Side-chain replacements in a minibinder against a DUF6455 protein

The target was the DUF6455 domain-containing protein from Salibaculum.

Target sequence: MTKLGDTREHYWLMLGMARARGVDLGQAMKDGRLSAPDYAEMVTACRSCTQPGACRKLLDSHASLATGPGYCVNQDKLSALAE

Starting binder sequence: SVFETIIEVVKIMKEVVKNDPEDADELLDIAPNILYNAKHEFAKNRKFFDKEEEKAFEELLKELEELIELLKKIREELR

Predicted complex (target, then binder):
């Protein structure tokens, strides 16, 4: 049975990845570029990722990332928000 | 549902600010926008919500309002 990953773990990974990519999620919401449904979809998308350990190690070793890892389900969304 | 996911996030935010009160400013940029958007989505789609979804929405509103009041109090104490 396949189930989504832990919400608390993945929420922190999502926030960390956004920070590393230079994306301010709060500002995006304030500016109307990110809705509450979009925010919830990003959390759920991150929970579908099967590589939370690799993500955590990457974020622990890098303060910033010019591009996200290829396995990040939110890669396209974060790239769009970074523009 | 979207509301159920957001409720989990709000509960995490309450835990975060208890452990790191300095995060209150960042969460005050996020939480009010979540509340506004949730009210907007419910108002636009209320005919499609059954009683359980309405209950989830009411729970979300309660949790978000409590979080925002908590964040404001923490921010005042840090000034």
């Amino acid at each position: 049975m396949t189930k989504l990953g832990d919400t608390r773990e993945h929420y922190w990974l999502m926030l960390g990845m956004a920070r590393a990519r230079g994306v301010d999620l709060g500002q995006a919401m304030k500016d109307g570029r990110l809705s509450a449904p979009d925010y919830a979809e990003m959390v759920t998308a991150c929970r579908s990722c099967t590589q939370p350990g690799a993500c955590r190690k990457l974020l622990d070793s890098h303060a910033s990332l010019a591009t996200g890892p290829g396995y990040c389900v939110n890669q396209d969304k974060l790239s769009a928000l970074a523009e | 549902s979207v509301f159920e996911t957001i409720i989990e996030v709000v509960k995490i935010m309450k835990e975060v600010v208890k452990n790191d009160p300095e995060d209150a400013d960042e969460l005050l940029d996020i939480a009010p926008n979540i509340l506004y958007n949730a009210k907007h989505e419910f108002a636009k789609n209320r005919k499609f919500f059954d009683k359980e979804e309405e209950k989830a929405f009411e729970e979300l509103l309660k949790e978000l309002e409590e979080l925002i009041e908590l964040l404001k109090k923490i921010r005042e104490e840090l000034r």

All structures and binding effects were computed, and none was measured experimentally.

1. Our model estimated that I12N+I30M+N37F diminished binding relative to the starting design, which remained the reference. Binder I12 had rested against target T7, R8 and Y11, binder I30 against target G26, and binder N37 against target S35 and A36. The new design could not be placed reliably, so its contacts offered no explanation.

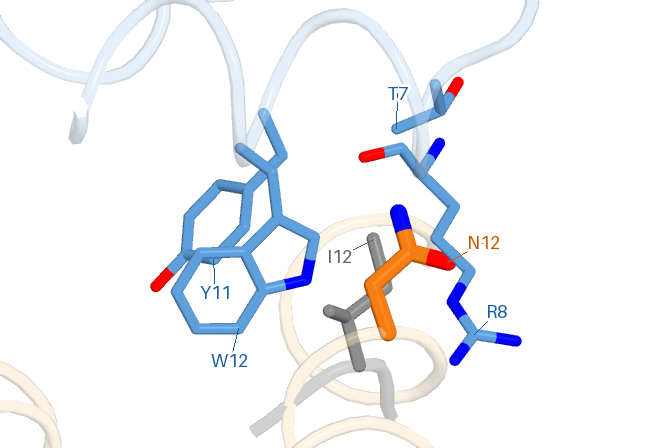
Binder I12N with target T7, R8, Y11 and W12, showing the old side chain in gray, the new in orange and target residues in blue. These views use one predicted model apiece and draw its polar contacts as dashes; the discussion ignores those that don't recur across predictions.

2. Swapped into the reference, E26Q+N33D+E41Q impaired predicted binding and was dropped. Binder N33 had touched target M29 and binder E41 target P37, while binder E26 had no consistent partner. All three replacements altered charge, but the new pose was too uncertain to show which mattered.

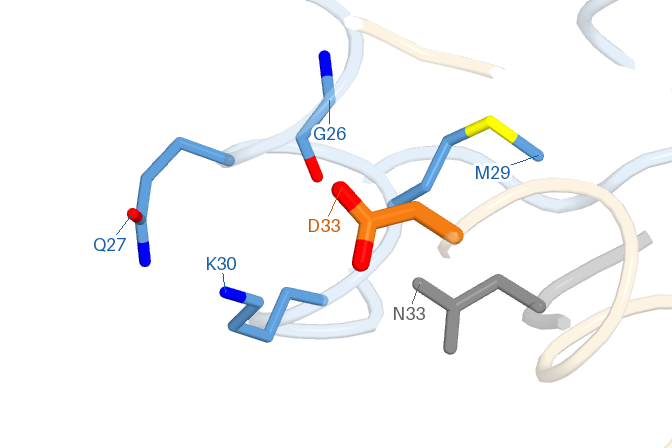
Binder N33D with target G26, Q27, M29 and K30.

3. The N19D design's modelled grip on the target was no tighter or looser than before, and the reference stood. The aspartate reached target R8, where asparagine had made no lasting contact. A negative side chain suits arginine, but binder I12 lost its own contact with that residue, and gains and losses across the interface may have cancelled.

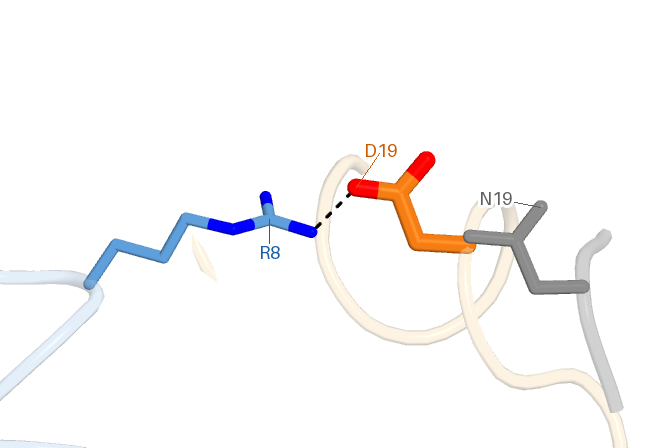
Binder N19D with target R8.

4. Upon D23H, the complex was predicted to form more readily, and this design became the reference. In the loop between binder helices 1 and 2, an aspartate without a regular partner gave way to a histidine lying against target W12. A ring probably suits the broad tryptophan surface better than a small carboxylate does. Helix 1 contacts also shifted, with binder I6 gaining target P37 and binder V9 gaining target Y39 and A40.

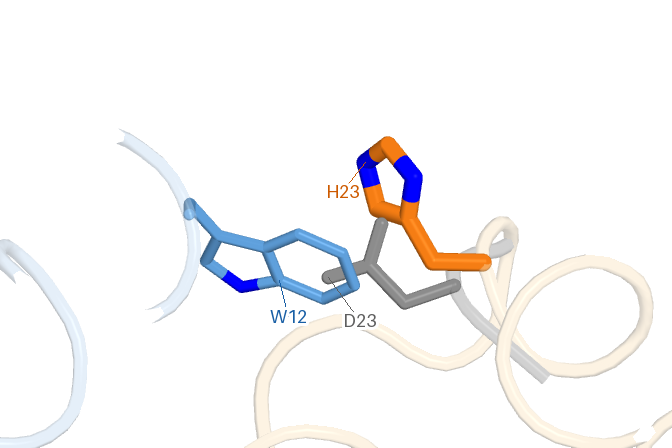
Binder D23H with target W12, the old binder laid onto the new pose.

5. Our model estimated that P32T left binding about the same, so it was not kept. Neither proline nor threonine at this helix 2 position engaged the target consistently. A salt bridge appeared between binder D29 and target K30, without evident benefit.

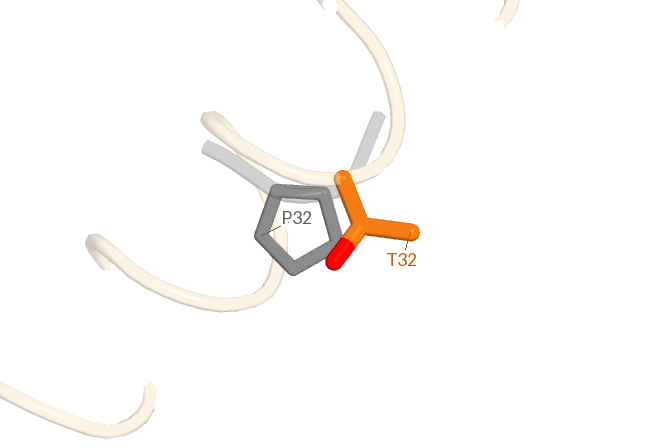
Binder P32T, with no target residue near enough to draw.

6. Introduced into the reference, I34L boosted predicted binding and was carried forward with D23H. The leucine, in helix 2, preserved isoleucine's contacts with target M29 and Y39 and added target A36. Branching farther from the backbone may have fitted this hydrophobic patch better. Binder N37 also gained a hydrogen bond to the backbone of target M29.

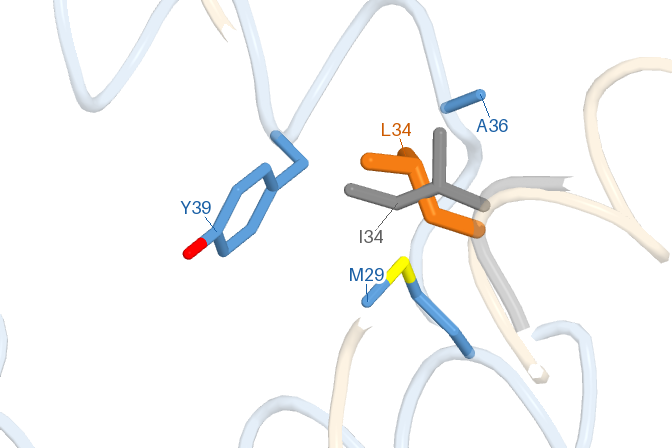
Binder I34L with target M29, A36 and Y39.

7. The D20R design's computed grip was far looser than before, and it was discarded. In the reference, binder loop residue D20 formed a salt bridge with target R8. Arginine gave this up and lay against target W12 instead. Reversing the charge beside a positive target residue was the likely cost.

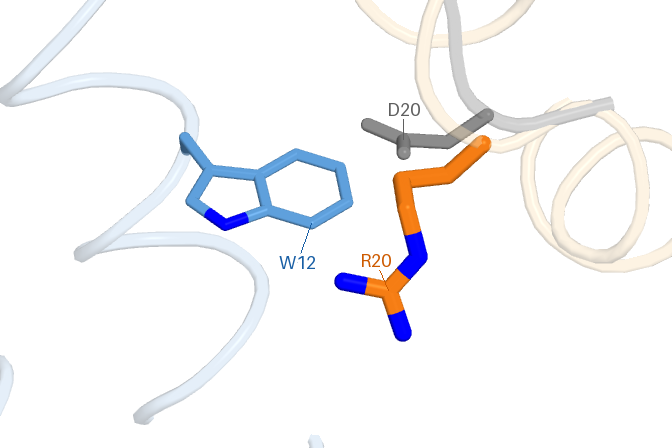
Binder D20R with target W12, the old binder laid onto the new pose.

8. Upon K18L+D20R+E41Y, the complex was predicted to form less readily, leaving the reference unchanged. Binder position 18 had no steady partner before or after, and the new Y41 met target P37. Binder position 20 again lost its salt bridge to target R8, a plausible cause given the result for D20R alone.

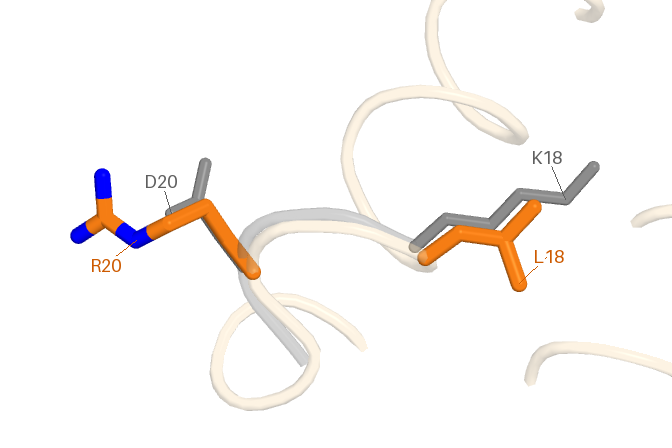
Binder D20R and K18L, the old binder laid onto the new pose, with no target residue near enough to draw.

9. Our model estimated that D29Q did not appreciably change binding, and it was not adopted. Both side chains only grazed target G26 from helix 2, suggesting that the charge at this peripheral position mattered little.

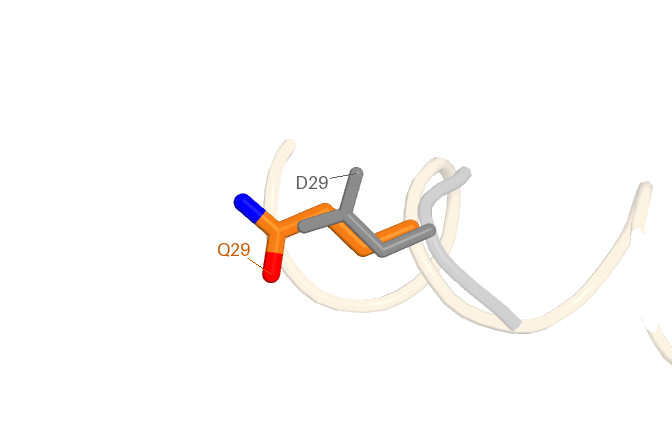
Binder D29Q, with no target residue near enough to draw.

10. Swapped into the reference, V16F impaired predicted binding and was set aside. The valine in helix 1 had nestled against target R8 and Y11, whereas phenylalanine met target W12. Binder I6 lost target P37, and binder V9 lost target Y39 and A40, so the larger side chain may have changed how the helix sat.

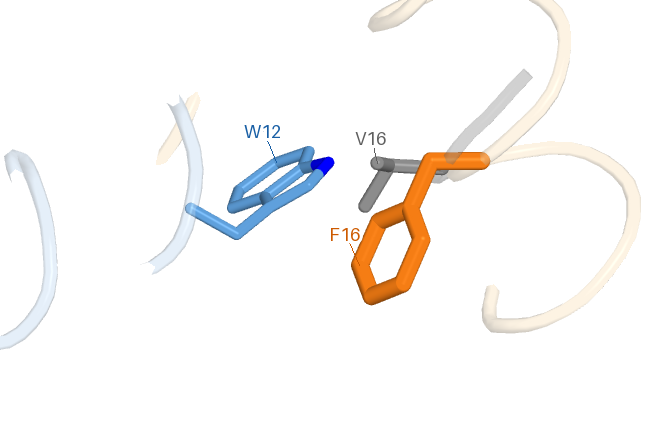
Binder V16F with target W12, the old binder laid onto the new pose.

11. The E26P design's modelled grip was looser than before, so glutamate stayed. In the reference, binder E26 now formed a salt bridge with target R19, whereas proline held no lasting contact. Losing the charge pair probably hurt, and proline, which lacks a backbone amide hydrogen, may also have disturbed helix 2.

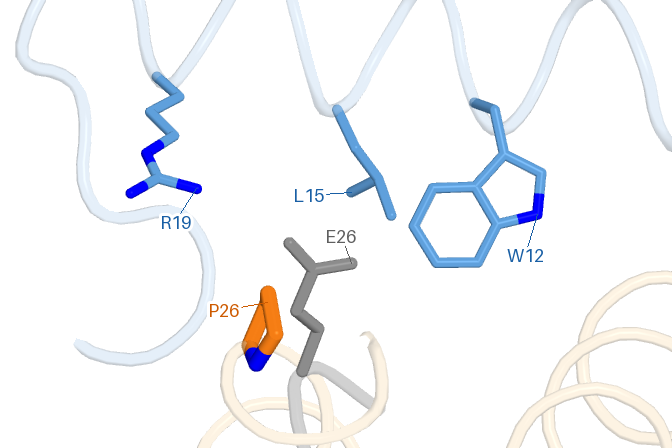
Binder E26P with target W12, L15 and R19.

12. Upon V16T+E26W+L34M, the complex was predicted to form far less readily, and none of these was kept. Binder T16 traded target R8 and Y11 for W12. Binder W26 spread over target W12, L15 and R19 but could not preserve the salt bridge, and binder M34 lacked leucine's contact with target A36. Any of these losses could have contributed.

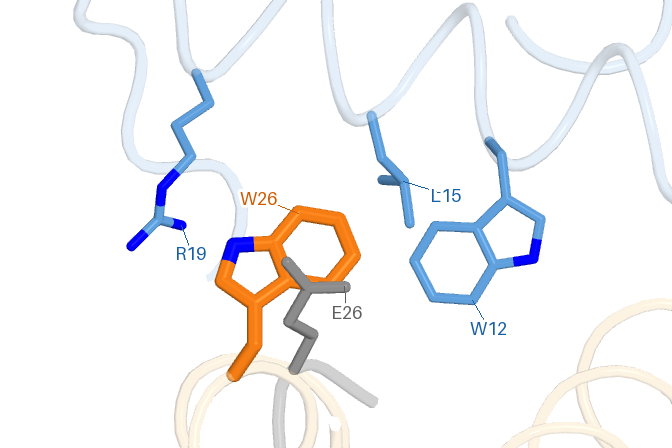
Binder E26W with target W12, L15 and R19.

13. Our model estimated that E26A+A38V+E41W diminished binding, and the reference stood. Along helix 2, binder V38 settled against target A36 and binder W41 against target P37. However, the salt bridges from binder E26 to target R19 and from binder D20 to target R8 both disappeared. The added nonpolar contact apparently did not compensate.

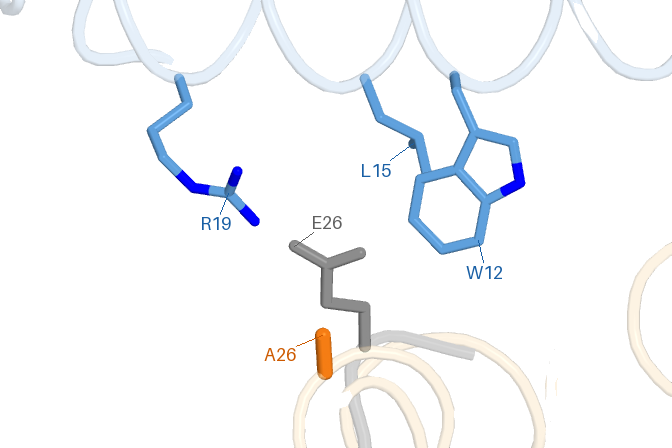
Binder E26A with target W12, L15 and R19.

14. Placed in the reference, I30Y severely impaired predicted binding and was rejected. The isoleucine in helix 2 had sat against target L15 and Y39, but tyrosine lay against target L25, G26 and M29. The long, polar-tipped ring probably could not fit the hydrophobic space that isoleucine had filled.

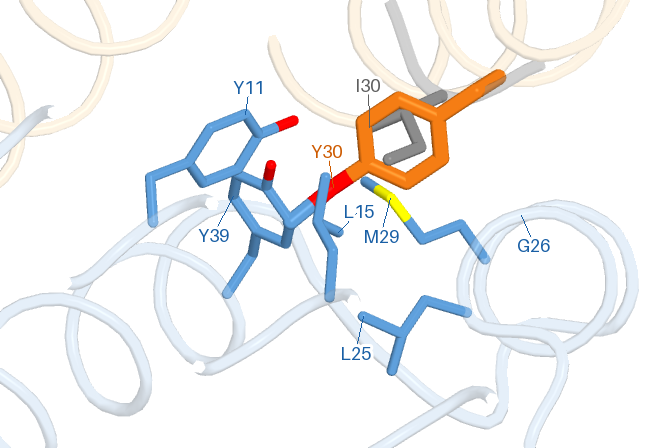
Binder I30Y with target Y11, L15, L25, G26, M29 and Y39.

15. The V16T design's computed grip was looser than before, so valine stayed. Like phenylalanine, threonine exchanged target R8 and Y11 for W12, and binder I6 and V9 lost the same contacts. Because threonine is close to valine in size but polar, the two results suggested that this position needed both compactness and hydrophobicity.

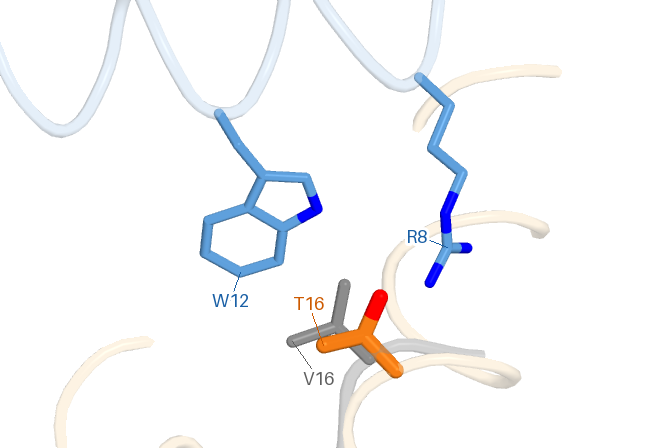
Binder V16T with target R8 and W12, the old binder laid onto the new pose.

16. Upon T5P+N19D+N37A, the complex was predicted to form far more readily, making this the new reference. Binder position 5 still only brushed target A40, and binder position 19 stayed against target R8, now with a complementary charge. Binder A37 lay against target M29 and A36, giving up asparagine's hydrogen bond to the M29 backbone and its contact with target S35. Binder M13 also gained target Y39. The small, helix-favoring alanine may have allowed a closer fit, but no single replacement could be credited, and N19D alone had been neutral in the starting design.

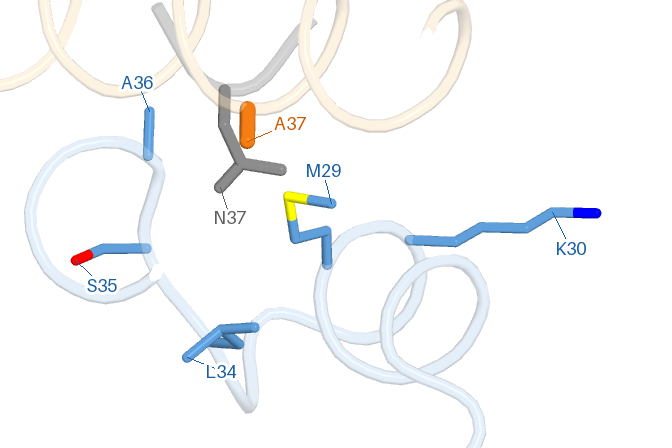
Binder N37A with target M29, K30, L34, S35 and A36.

The best design overall carried T5P+N19D+D23H+I34L+N37A and was predicted to bind far better than the start.

Final binder sequence: SVFEPIIEVVKIMKEVVKDDPEHADELLDIAPNLLYAAKHEFAKNRKFFDKEEEKAFEELLKELEELIELLKKIREELR

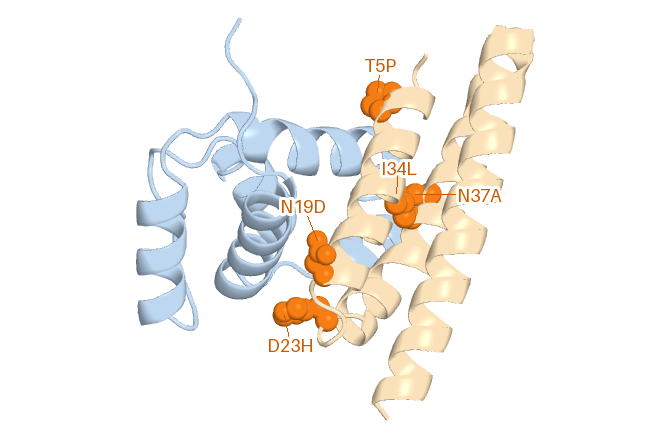
The whole final complex, with the target pale blue, the binder pale orange and side chains that differ from the start as orange spheres.

The predictions favored a binder with closely fitting aliphatic side chains: valine at 16 against target R8, Y11 and W12, isoleucine at 30 against target L15 and Y39, and leucine at 34 against target M29, A36 and Y39. Binder I6, V9, I12, M13 and L27 completed this nonpolar surface. Around it, they favored histidine at binder 23 against target W12, and acidic side chains at binder 20 and 26 to pair with target R8 and R19. Binder P5, D19 and A37 were favored only as a set. The changes to avoid were those that broke either salt bridge, put a large aromatic ring at binder 16 or 30, or made binder 16 polar.